# Building a nanobody against the phage tail assembly protein

The target is a phage tail assembly protein from Selenomonadaceae, and the binder is a nanobody.

Target sequence: MKKETVFETADGKKLHLSLNIRDMMAIERDIDCSLFAVMTDVGMGYMRSMTVKFTASVLRHAMPKGTTEEDAEKLIEEHCHAGGTLDGLNTVVLNTLFATGMFTPGKVEEAAEEK

Starting nanobody, numbered straight along the chain: QVQLVESGGGLVQAGDSLRLSCAASGRTDSIFLMAWFRQAPGKEREFVAAIMVVFGKTYYADSVRGRFTISKDNAKNTVNLRMNSLKSEDTAIYYCAAAPFSSLKNYRDPESYNYWGQGTQVTVSS

The predicted pose of the binder on its target:
Amino acid sequence: MKKETVFETADGKKLHLSLNIRDMMAIERDIDCSLFAVMTDVGMGYMRSMTVKFTASVLRHAMPKGTTEEDAEKLIEEHCHAGGTLDGLNTVVLNTLFATGMFTPGKVEEAAEEK
Amino acid sequence: QVQLVESGGGLVQAGDSLRLSCAASGRTDSIFLMAWFRQAPGKEREFVAAIMVVFGKTYYADSVRGRFTISKDNAKNTVNLRMNSLKSEDTAIYYCAAAPFSSLKNYRDPESYNYWGQGTQVTVSS
Repeated sequence: MKKETVFETADGKKLHLSLNIRDMMAIERDIDCSLFAVMTDVGMGYMRSMTVKFTASVLRHAMPKGTTEEDAEKLIEEHCHAGGTLDGLNTVVLNTLFATGMFTPGKVEEAAEEK
Repeated sequence: QVQLVESGGGLVQAGDSLRLSCAASGRTDSIFLMAWFRQAPGKEREFVAAIMVVFGKTYYADSVRGRFTISKDNAKNTVNLRMNSLKSEDTAIYYCAAAPFSSLKNYRDPESYNYWGQGTQVTVSS
């Protein structure tokens, strides 16, 4: 059984976030980029793939069926206006992707430290 | 808010092993990275080890590589530091720290961490 992550927005709403393979395919279509490429950058600590569009796409597809792009955009806006940060949302988004278990890296511990 | 509580410090002999724990509570879903830092008397706080909490990737300072192991217990939001083959130069106050994703590129820099524990003393006598 696939585990969900639970996120409480800055305005107190609890979101139940989970991704299946169809969700991940929809995200790749939205961002026109492979999620493996994104997660490779993440493993190196690079933020270039962490666009607002990426964040909105993951949130949209991790939330219940019927969630729209506009719903995800409003969520980001409301979170930030209530004192939350985009960095906090991006952390939740990345943790949701990692929780799928599909992006477990090899043992490349040293390569990410200096390069 | 995130709260971090360290435990497991103490006085040991050189060559001994010790296990530190850091329990995280509060709004922990936004934590991406947890780390151990240490500070010896009269010295600056230095990086020891870090772990991507959900992902499990680990990082170590050269001075502890092969001797220390950082690990996570997802069931309890706890990160552990197992310290083997302790030396007198490992004597310090050990601090647990936590940070969001944006801090990953500067994981060795204590200023990149948003949340800190109060520290636990580790003393290694020769």

Structures and binding changes alike are computed, not measured: each mutant is judged by how favorable a structure prediction model finds its interface.

## 1. Leucine in place of Phe55

This substitution is in CDR2. Phe55 of the binder rests against the target's Phe98, Thr104 and Pro105, where a helix end meets a loop. The mutant is expected to be a stronger binder than the starting nanobody and becomes the best design so far. Leu55 keeps Phe98 and Thr104 but gives up Pro105. The contacts alone don't explain the gain; perhaps a smaller greasy side chain is less crowded here.

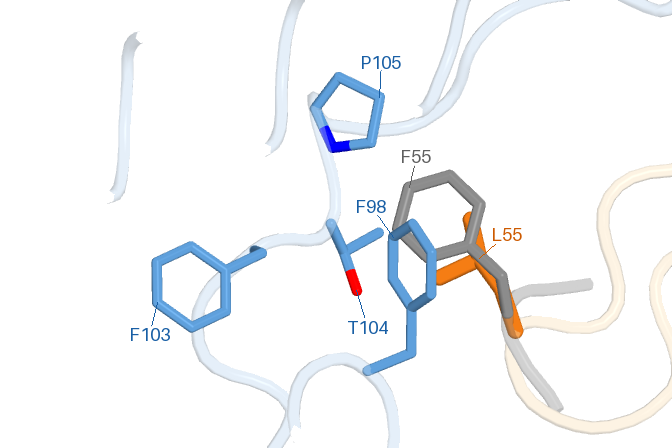
Leucine in place of Phe55, near the target's Phe98, Phe103, Thr104 and Pro105 (old side chain gray, new one orange, target blue). Throughout, dashed lines are the polar contacts of just the one model drawn; a bond that most other predictions lack is treated as absent in the text.

## 2. Leucine in place of Phe101

Phe101, in CDR3, sits among the target's Val42, Gly45, Met47, Met50, Thr91 and Leu94, and its backbone hydrogen-bonds to Thr91. With leucine there, the mutant is expected to be a much weaker binder, and the best design so far stands. The model can't place this mutant reliably, so its contacts can't be read. Leucine is smaller and lacks the aromatic ring, which probably leaves this greasy site poorly filled.

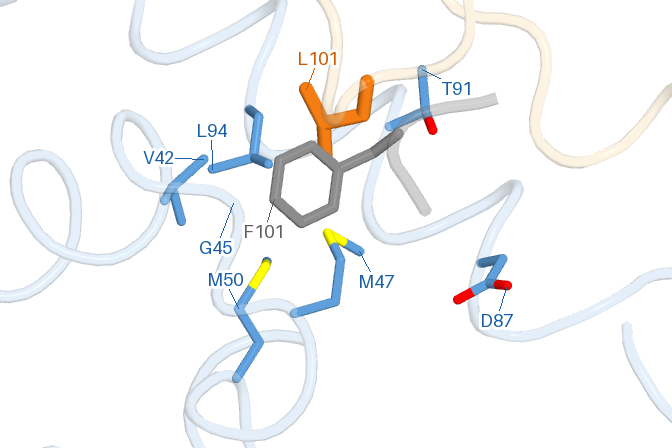
Leucine in place of Phe101, with the target's Val42, Gly45, Met47, Met50, Asp87, Thr91 and Leu94.

## 3. Leucine in place of Ile31 and glycine in place of Phe32

Both substitutions are in CDR1. The backbone of Ile31 hydrogen-bonds to the target's Asn95, while the ring of Phe32 lies on Thr91 and Phe98. Together they give a mutant that is expected to be a much weaker binder, so it isn't carried forward. No trustworthy arrangement comes out of the model. Glycine has no side chain to cover Thr91 and Phe98, a likely part of the loss, though the two changes can't be separated.

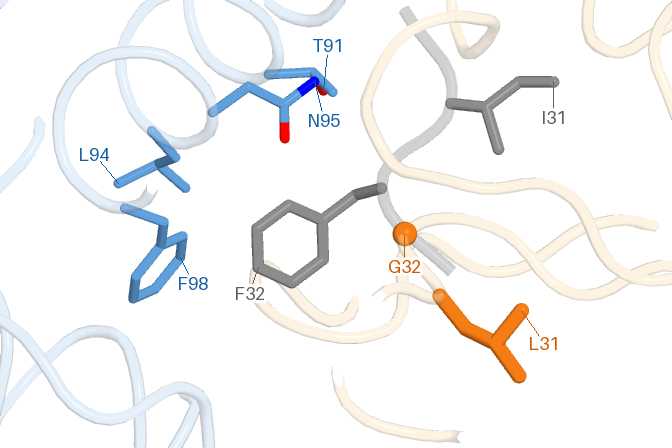
Leucine in place of Ile31 and glycine in place of Phe32, facing the target's Thr91, Leu94, Asn95 and Phe98.

## 4. Glycine in place of Leu55 and leucine in place of Pro100

Leu55 in CDR2 covers the target's Phe98 and Thr104; Pro100 in CDR3 leans on Asp87. Changing both is expected to make a much weaker binder, and the best design so far is kept. Again the predicted complex is too uncertain to show new contacts. Glycine removes the greasy side chain beside Phe98, which may contribute, but the share of each substitution is unknown.

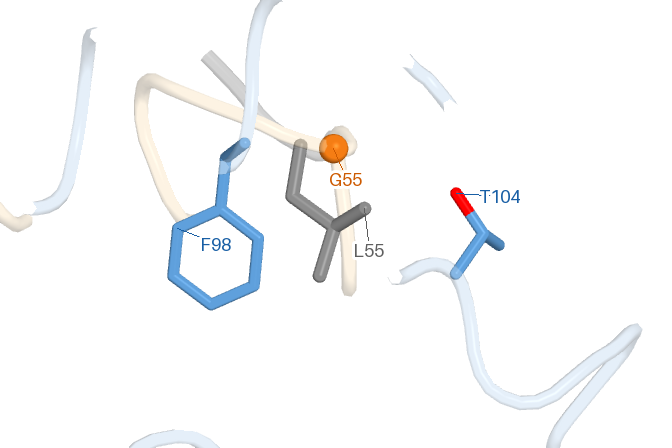
Glycine in place of Leu55, laid onto the earlier design's pose, with the target's Phe98 and Thr104.

## 5. Glycine in place of Ser30 and arginine in place of Lys57

Ser30, in CDR1, only grazes the target's Gly88, Thr91 and Val92. Lys57, in CDR2, lies against Glu113. This mutant is expected to be a much weaker binder and is set aside. Its binding pose is unreliable. Since arginine keeps the positive charge of lysine, charge doesn't account for the drop, and the earlier contacts don't explain it either.

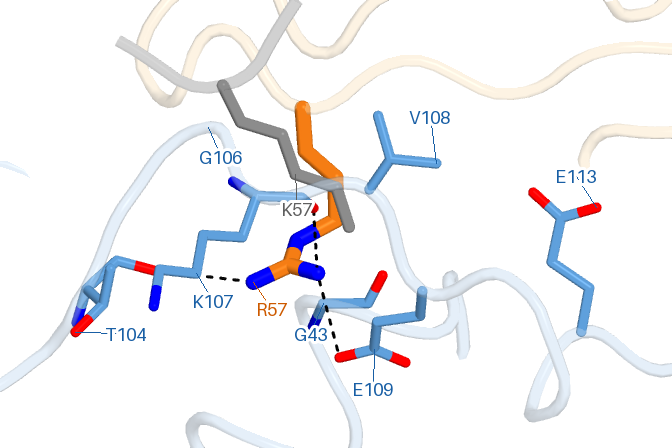
Arginine in place of Lys57, with the target's Gly43, Thr104, Gly106, Lys107, Val108, Glu109 and Glu113.

## 6. Valine in place of Ser102 and serine in place of Tyr107

Both positions are in CDR3. Ser102 touches the target's Met47 and hydrogen-bonds to Asp87 through both its backbone and its side chain; Tyr107 has no lasting contact. The pair is expected to be a weaker binder, leaving the best design so far unchanged. Val102 still lies on Asp87, but both hydrogen bonds and the Met47 contact are gone. Ser107 now meets Ala112, and the whole pose shifts, trading several contacts elsewhere. Valine's side chain can't hydrogen-bond to Asp87, a plausible part of the loss.

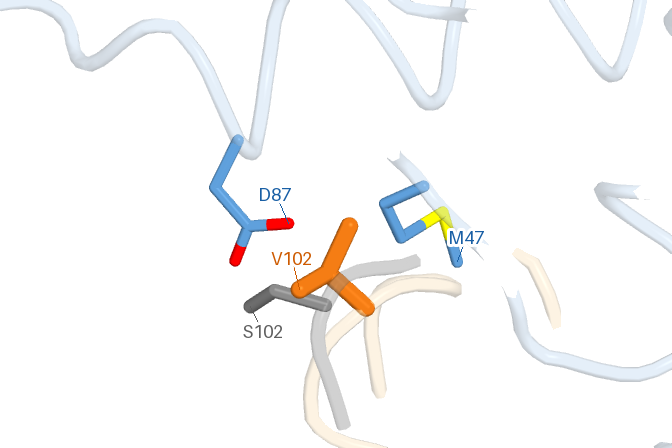
Valine in place of Ser102, beside the target's Met47 and Asp87.

## 7. Proline in place of Phe101

Here Phe101 is tried again, with its ring among Val42, Gly45, Met47, Met50, Thr91 and Leu94 of the target and its backbone bonded to Thr91. The proline mutant is expected to be a much weaker binder, and the best design so far remains. The model settles on no dependable pose. Proline is small, rigid and not aromatic, so it likely can't replace what the phenylalanine ring covers.

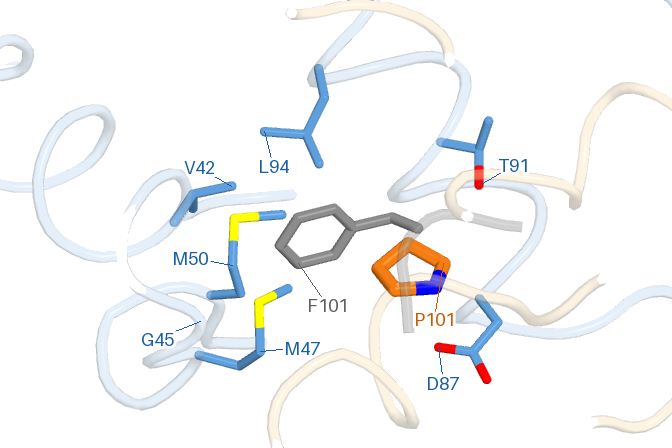
Proline in place of Phe101, with the target's Val42, Gly45, Met47, Met50, Asp87, Thr91 and Leu94.

## 8. Tyrosine in place of Phe101 and phenylalanine in place of Ser102

Phe101 fills the same greasy site, and its neighbor Ser102 touches Met47 and holds Asp87 with two hydrogen bonds. Changed together, they are expected to give a much weaker binder; the mutant is dropped. Its contacts can't be trusted. Phenylalanine at 102 is bulky and has no polar group for Asp87, which may matter, but tyrosine at 101 could share the blame.

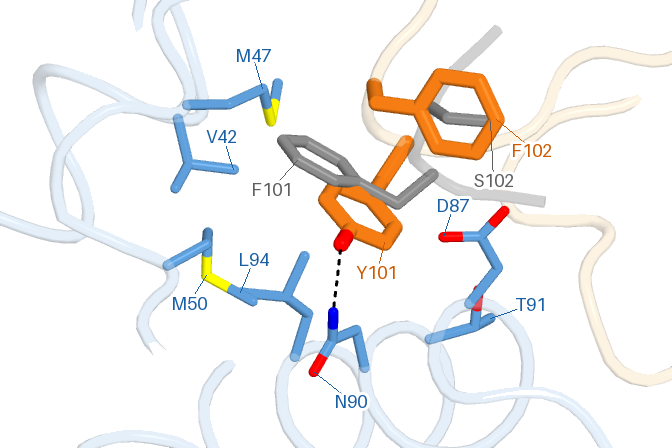
Tyrosine in place of Phe101 and phenylalanine in place of Ser102, with the target's Val42, Met47, Met50, Asp87, Asn90, Thr91 and Leu94.

## 9. Arginine in place of Lys105 and lysine in place of Tyr107

In CDR3, Lys105 only skims the target's Gly45 and Tyr46, and Tyr107 touches nothing steadily. The double mutant is expected to be a stronger binder and becomes the best design so far. Arg105 now lies on Gly45 and Tyr46, and its side chain hydrogen-bonds to the backbone of Met44. Lys107 still has no steady contact, while Leu55 picks up Pro105. The longer, hydrogen-bonding arginine is the likelier source of the gain, though neither substitution was tested alone.

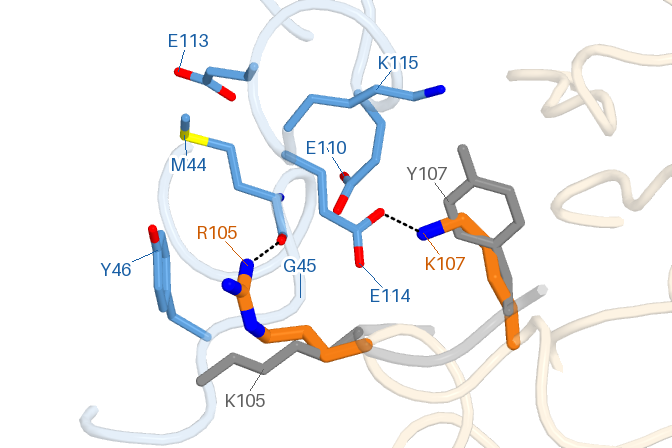
Arginine in place of Lys105 and lysine in place of Tyr107, with the target's Met44, Gly45, Tyr46, Glu110, Glu113, Glu114 and Lys115.

## 10. Glutamine in place of Phe32 and glutamine in place of Pro100

Phe32 in CDR1 covers the target's Thr91 and Phe98, and Pro100 in CDR3 rests on Asp87. With glutamine at both, the mutant is expected to be a much weaker binder, so the best design so far holds. The model offers no firm pose. Putting a polar side chain against Phe98 is a probable cost, but the pair can't be untangled.

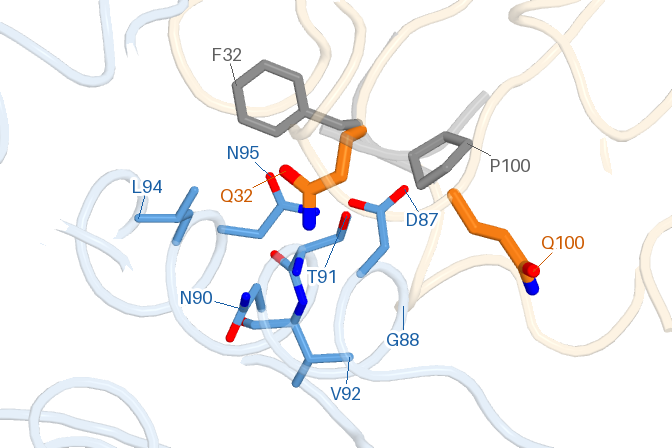
Glutamine in place of Phe32 and of Pro100, laid onto the earlier design's pose, with the target's Asp87, Gly88, Asn90, Thr91, Val92, Leu94 and Asn95.

## 11. Asparagine in place of Ser112

Ser112 lies late in CDR3 and has no steady contact with the target. The mutant is expected to bind about as well as the best design so far, which is kept. Asn112 makes no steady contact either. One small polar residue replaces another away from the target, so little change makes sense.

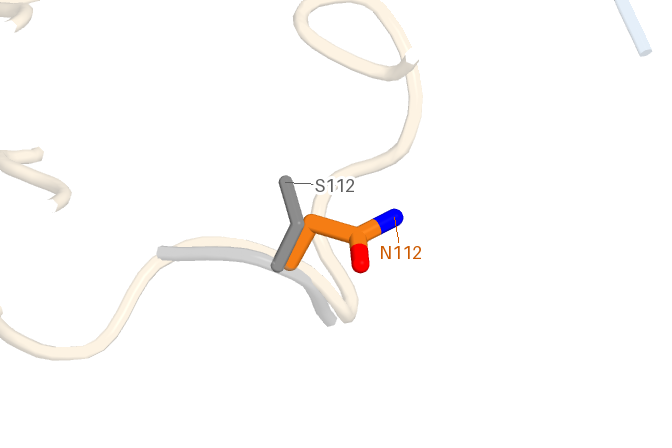
Asparagine in place of Ser112, with no target residue close enough to be drawn.

## 12. Methionine in place of Phe101

In the current best, Phe101 covers the target's Val42, Gly45, Met47, Thr91 and Leu94, with its backbone bonded to Thr91. Methionine there is expected to make a weaker binder, and the substitution isn't kept. Met101 keeps the backbone bond and touches Met47, Met50, Asn90, Thr91 and Leu94, but loses Val42 and Gly45. Arg105 also loses its bond to Met44. Methionine is greasy but has no ring, which may be why it falls short.

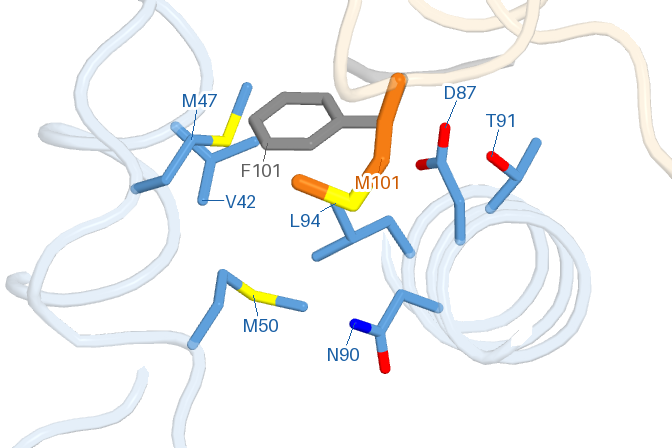
Methionine in place of Phe101, with the target's Val42, Met47, Met50, Asp87, Asn90, Thr91 and Leu94.

## 13. Tyrosine in place of Phe101 and tyrosine in place of Arg105

Phe101 sits in its greasy site, while Arg105 lies on Gly45 and Tyr46 and hydrogen-bonds to the backbone of Met44. This mutant is expected to be a weaker binder than the best design so far, which stays. Tyr101 keeps its bond to Thr91 and adds one to the backbone of Val42, but no longer touches Gly45. Tyr105 touches Met44 and Gly45 without the hydrogen bond. The pose shifts, and Leu104 leaves Gly45. Losing arginine's hydrogen bond is one likely cost.

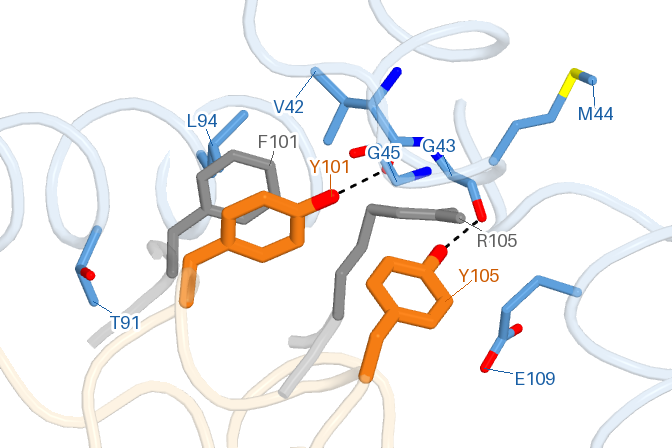
Tyrosine in place of Phe101 and of Arg105, with the target's Val42, Gly43, Met44, Gly45, Thr91, Leu94 and Glu109.

## 14. Valine in place of Leu55 and methionine in place of Thr58

Both substitutions fall in CDR2. Leu55 covers the target's Phe98 and Pro105; Thr58 just reaches Glu109. Together they are expected to make a stronger binder, and this mutant becomes the best design so far. Val55 keeps both contacts, Met58 forms a backbone-to-backbone hydrogen bond with Lys107, and Lys57 gains Pro105. The new bond may help, but valine's part can't be separated from methionine's.

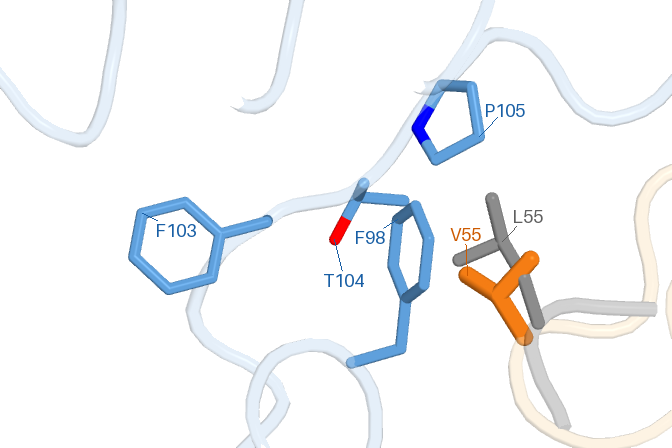
Valine in place of Leu55, with the target's Phe98, Phe103, Thr104 and Pro105.

## 15. Glycine in place of Val55 and leucine in place of Phe101

Val55 covers the target's Phe98 and Pro105, and Phe101 covers Val42, Gly45, Met47 and Leu94. The mutant is expected to be a much weaker binder and goes no further. Its pose is too doubtful to read. Both substitutions shrink greasy side chains at the interface, a reasonable explanation that doesn't divide the loss between them.

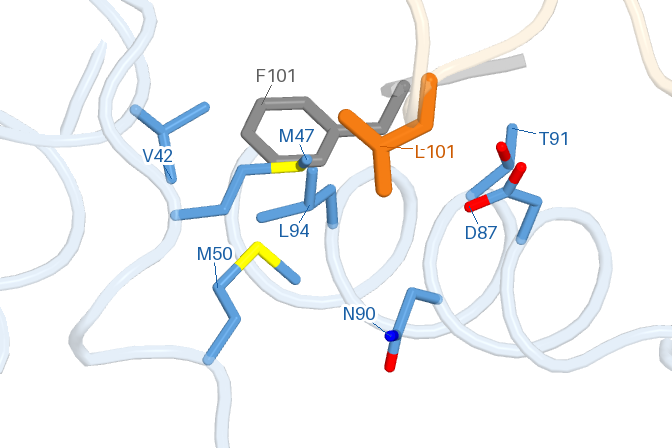
Leucine in place of Phe101, with the target's Val42, Met47, Met50, Asp87, Asn90, Thr91 and Leu94.

## 16. Tyrosine in place of Asp29 and serine in place of Gly56

Asp29, in CDR1, lies on the target's Phe7 and Val92, and its side chain hydrogen-bonds to the backbone of Glu8. Gly56, in CDR2, has no steady contact. The mutant is expected to bind about equally well, so the best design so far is retained. Tyr29 keeps those contacts and the bond while adding Val6 and Glu8; Ser56 grazes Lys107. Tyrosine can also hydrogen-bond, which may be why the exchange is tolerated.

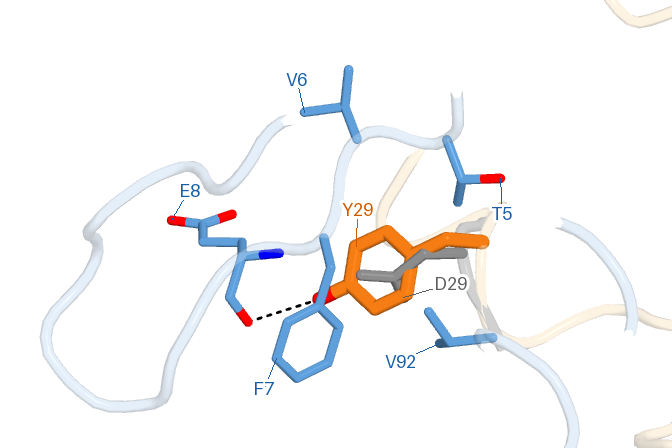
Tyrosine in place of Asp29, with the target's Thr5, Val6, Phe7, Glu8 and Val92.

## 17. Glutamine in place of Ile31

Ile31, in CDR1, hydrogen-bonds to the target's Asn95 through its backbone. With glutamine, the mutant is expected to be a weaker binder, and the best design so far is unchanged. Gln31 makes the same backbone bond, so the contacts don't explain the loss. Swapping a greasy side chain for a polar one may be what costs.

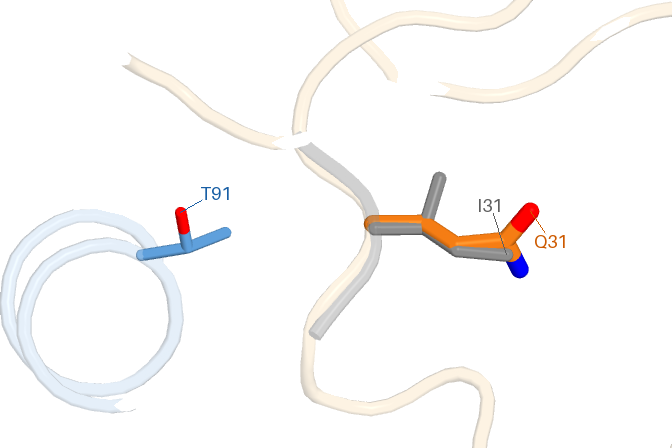
Glutamine in place of Ile31, with the target's Thr91.

## The overall best design

The mutant with valine at 55 and methionine at 58 is the overall best. It also carries Arg105 and Lys107, and is expected to be a much stronger binder than the starting nanobody, with moderate confidence in its predicted interface.

Final nanobody: QVQLVESGGGLVQAGDSLRLSCAASGRTDSIFLMAWFRQAPGKEREFVAAIMVVVGKMYYADSVRGRFTISKDNAKNTVNLRMNSLKSEDTAIYYCAAAPFSSLRNKRDPESYNYWGQGTQVTVSS

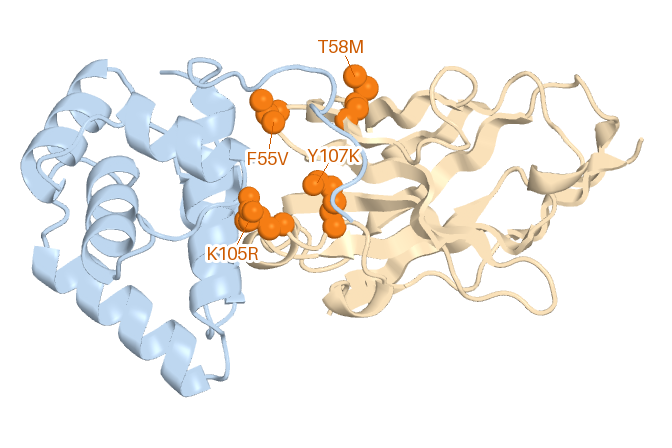
The whole final complex, target pale blue and binder pale orange, with the side chains that differ from the start as orange spheres.

## What this target wants from a binder

The predictions favor a greasy, aromatic anchor at position 101, set among the target's Val42, Gly45, Met47 and Leu94. Leucine, proline and methionine each look worse there on their own; tyrosine was tried only alongside other changes, and both mutants look weaker. Phe32, over Thr91 and Phe98, also seems worth keeping, though it was changed only in pairs.

Position 55 favors a compact greasy side chain near Phe98 and Pro105: leucine is predicted to beat phenylalanine, and valine did well together with Met58. Glycine is best avoided, with the caveat that it always came with a second change. At 31, isoleucine is favored over glutamine.

Polar partners matter at the edges. Ser102 suits Asp87, and valine or phenylalanine there accompanied weaker predictions. Arg105 suits the backbone of Met44. Position 29 tolerates aspartate or tyrosine. Lys57, Arg65 and Arg108 form predicted salt bridges with the target's Glu109 and Glu110, so positive charge fits that acidic stretch, but the poor result with Arg57 and Gly30 warns against assuming that any positive side chain will do.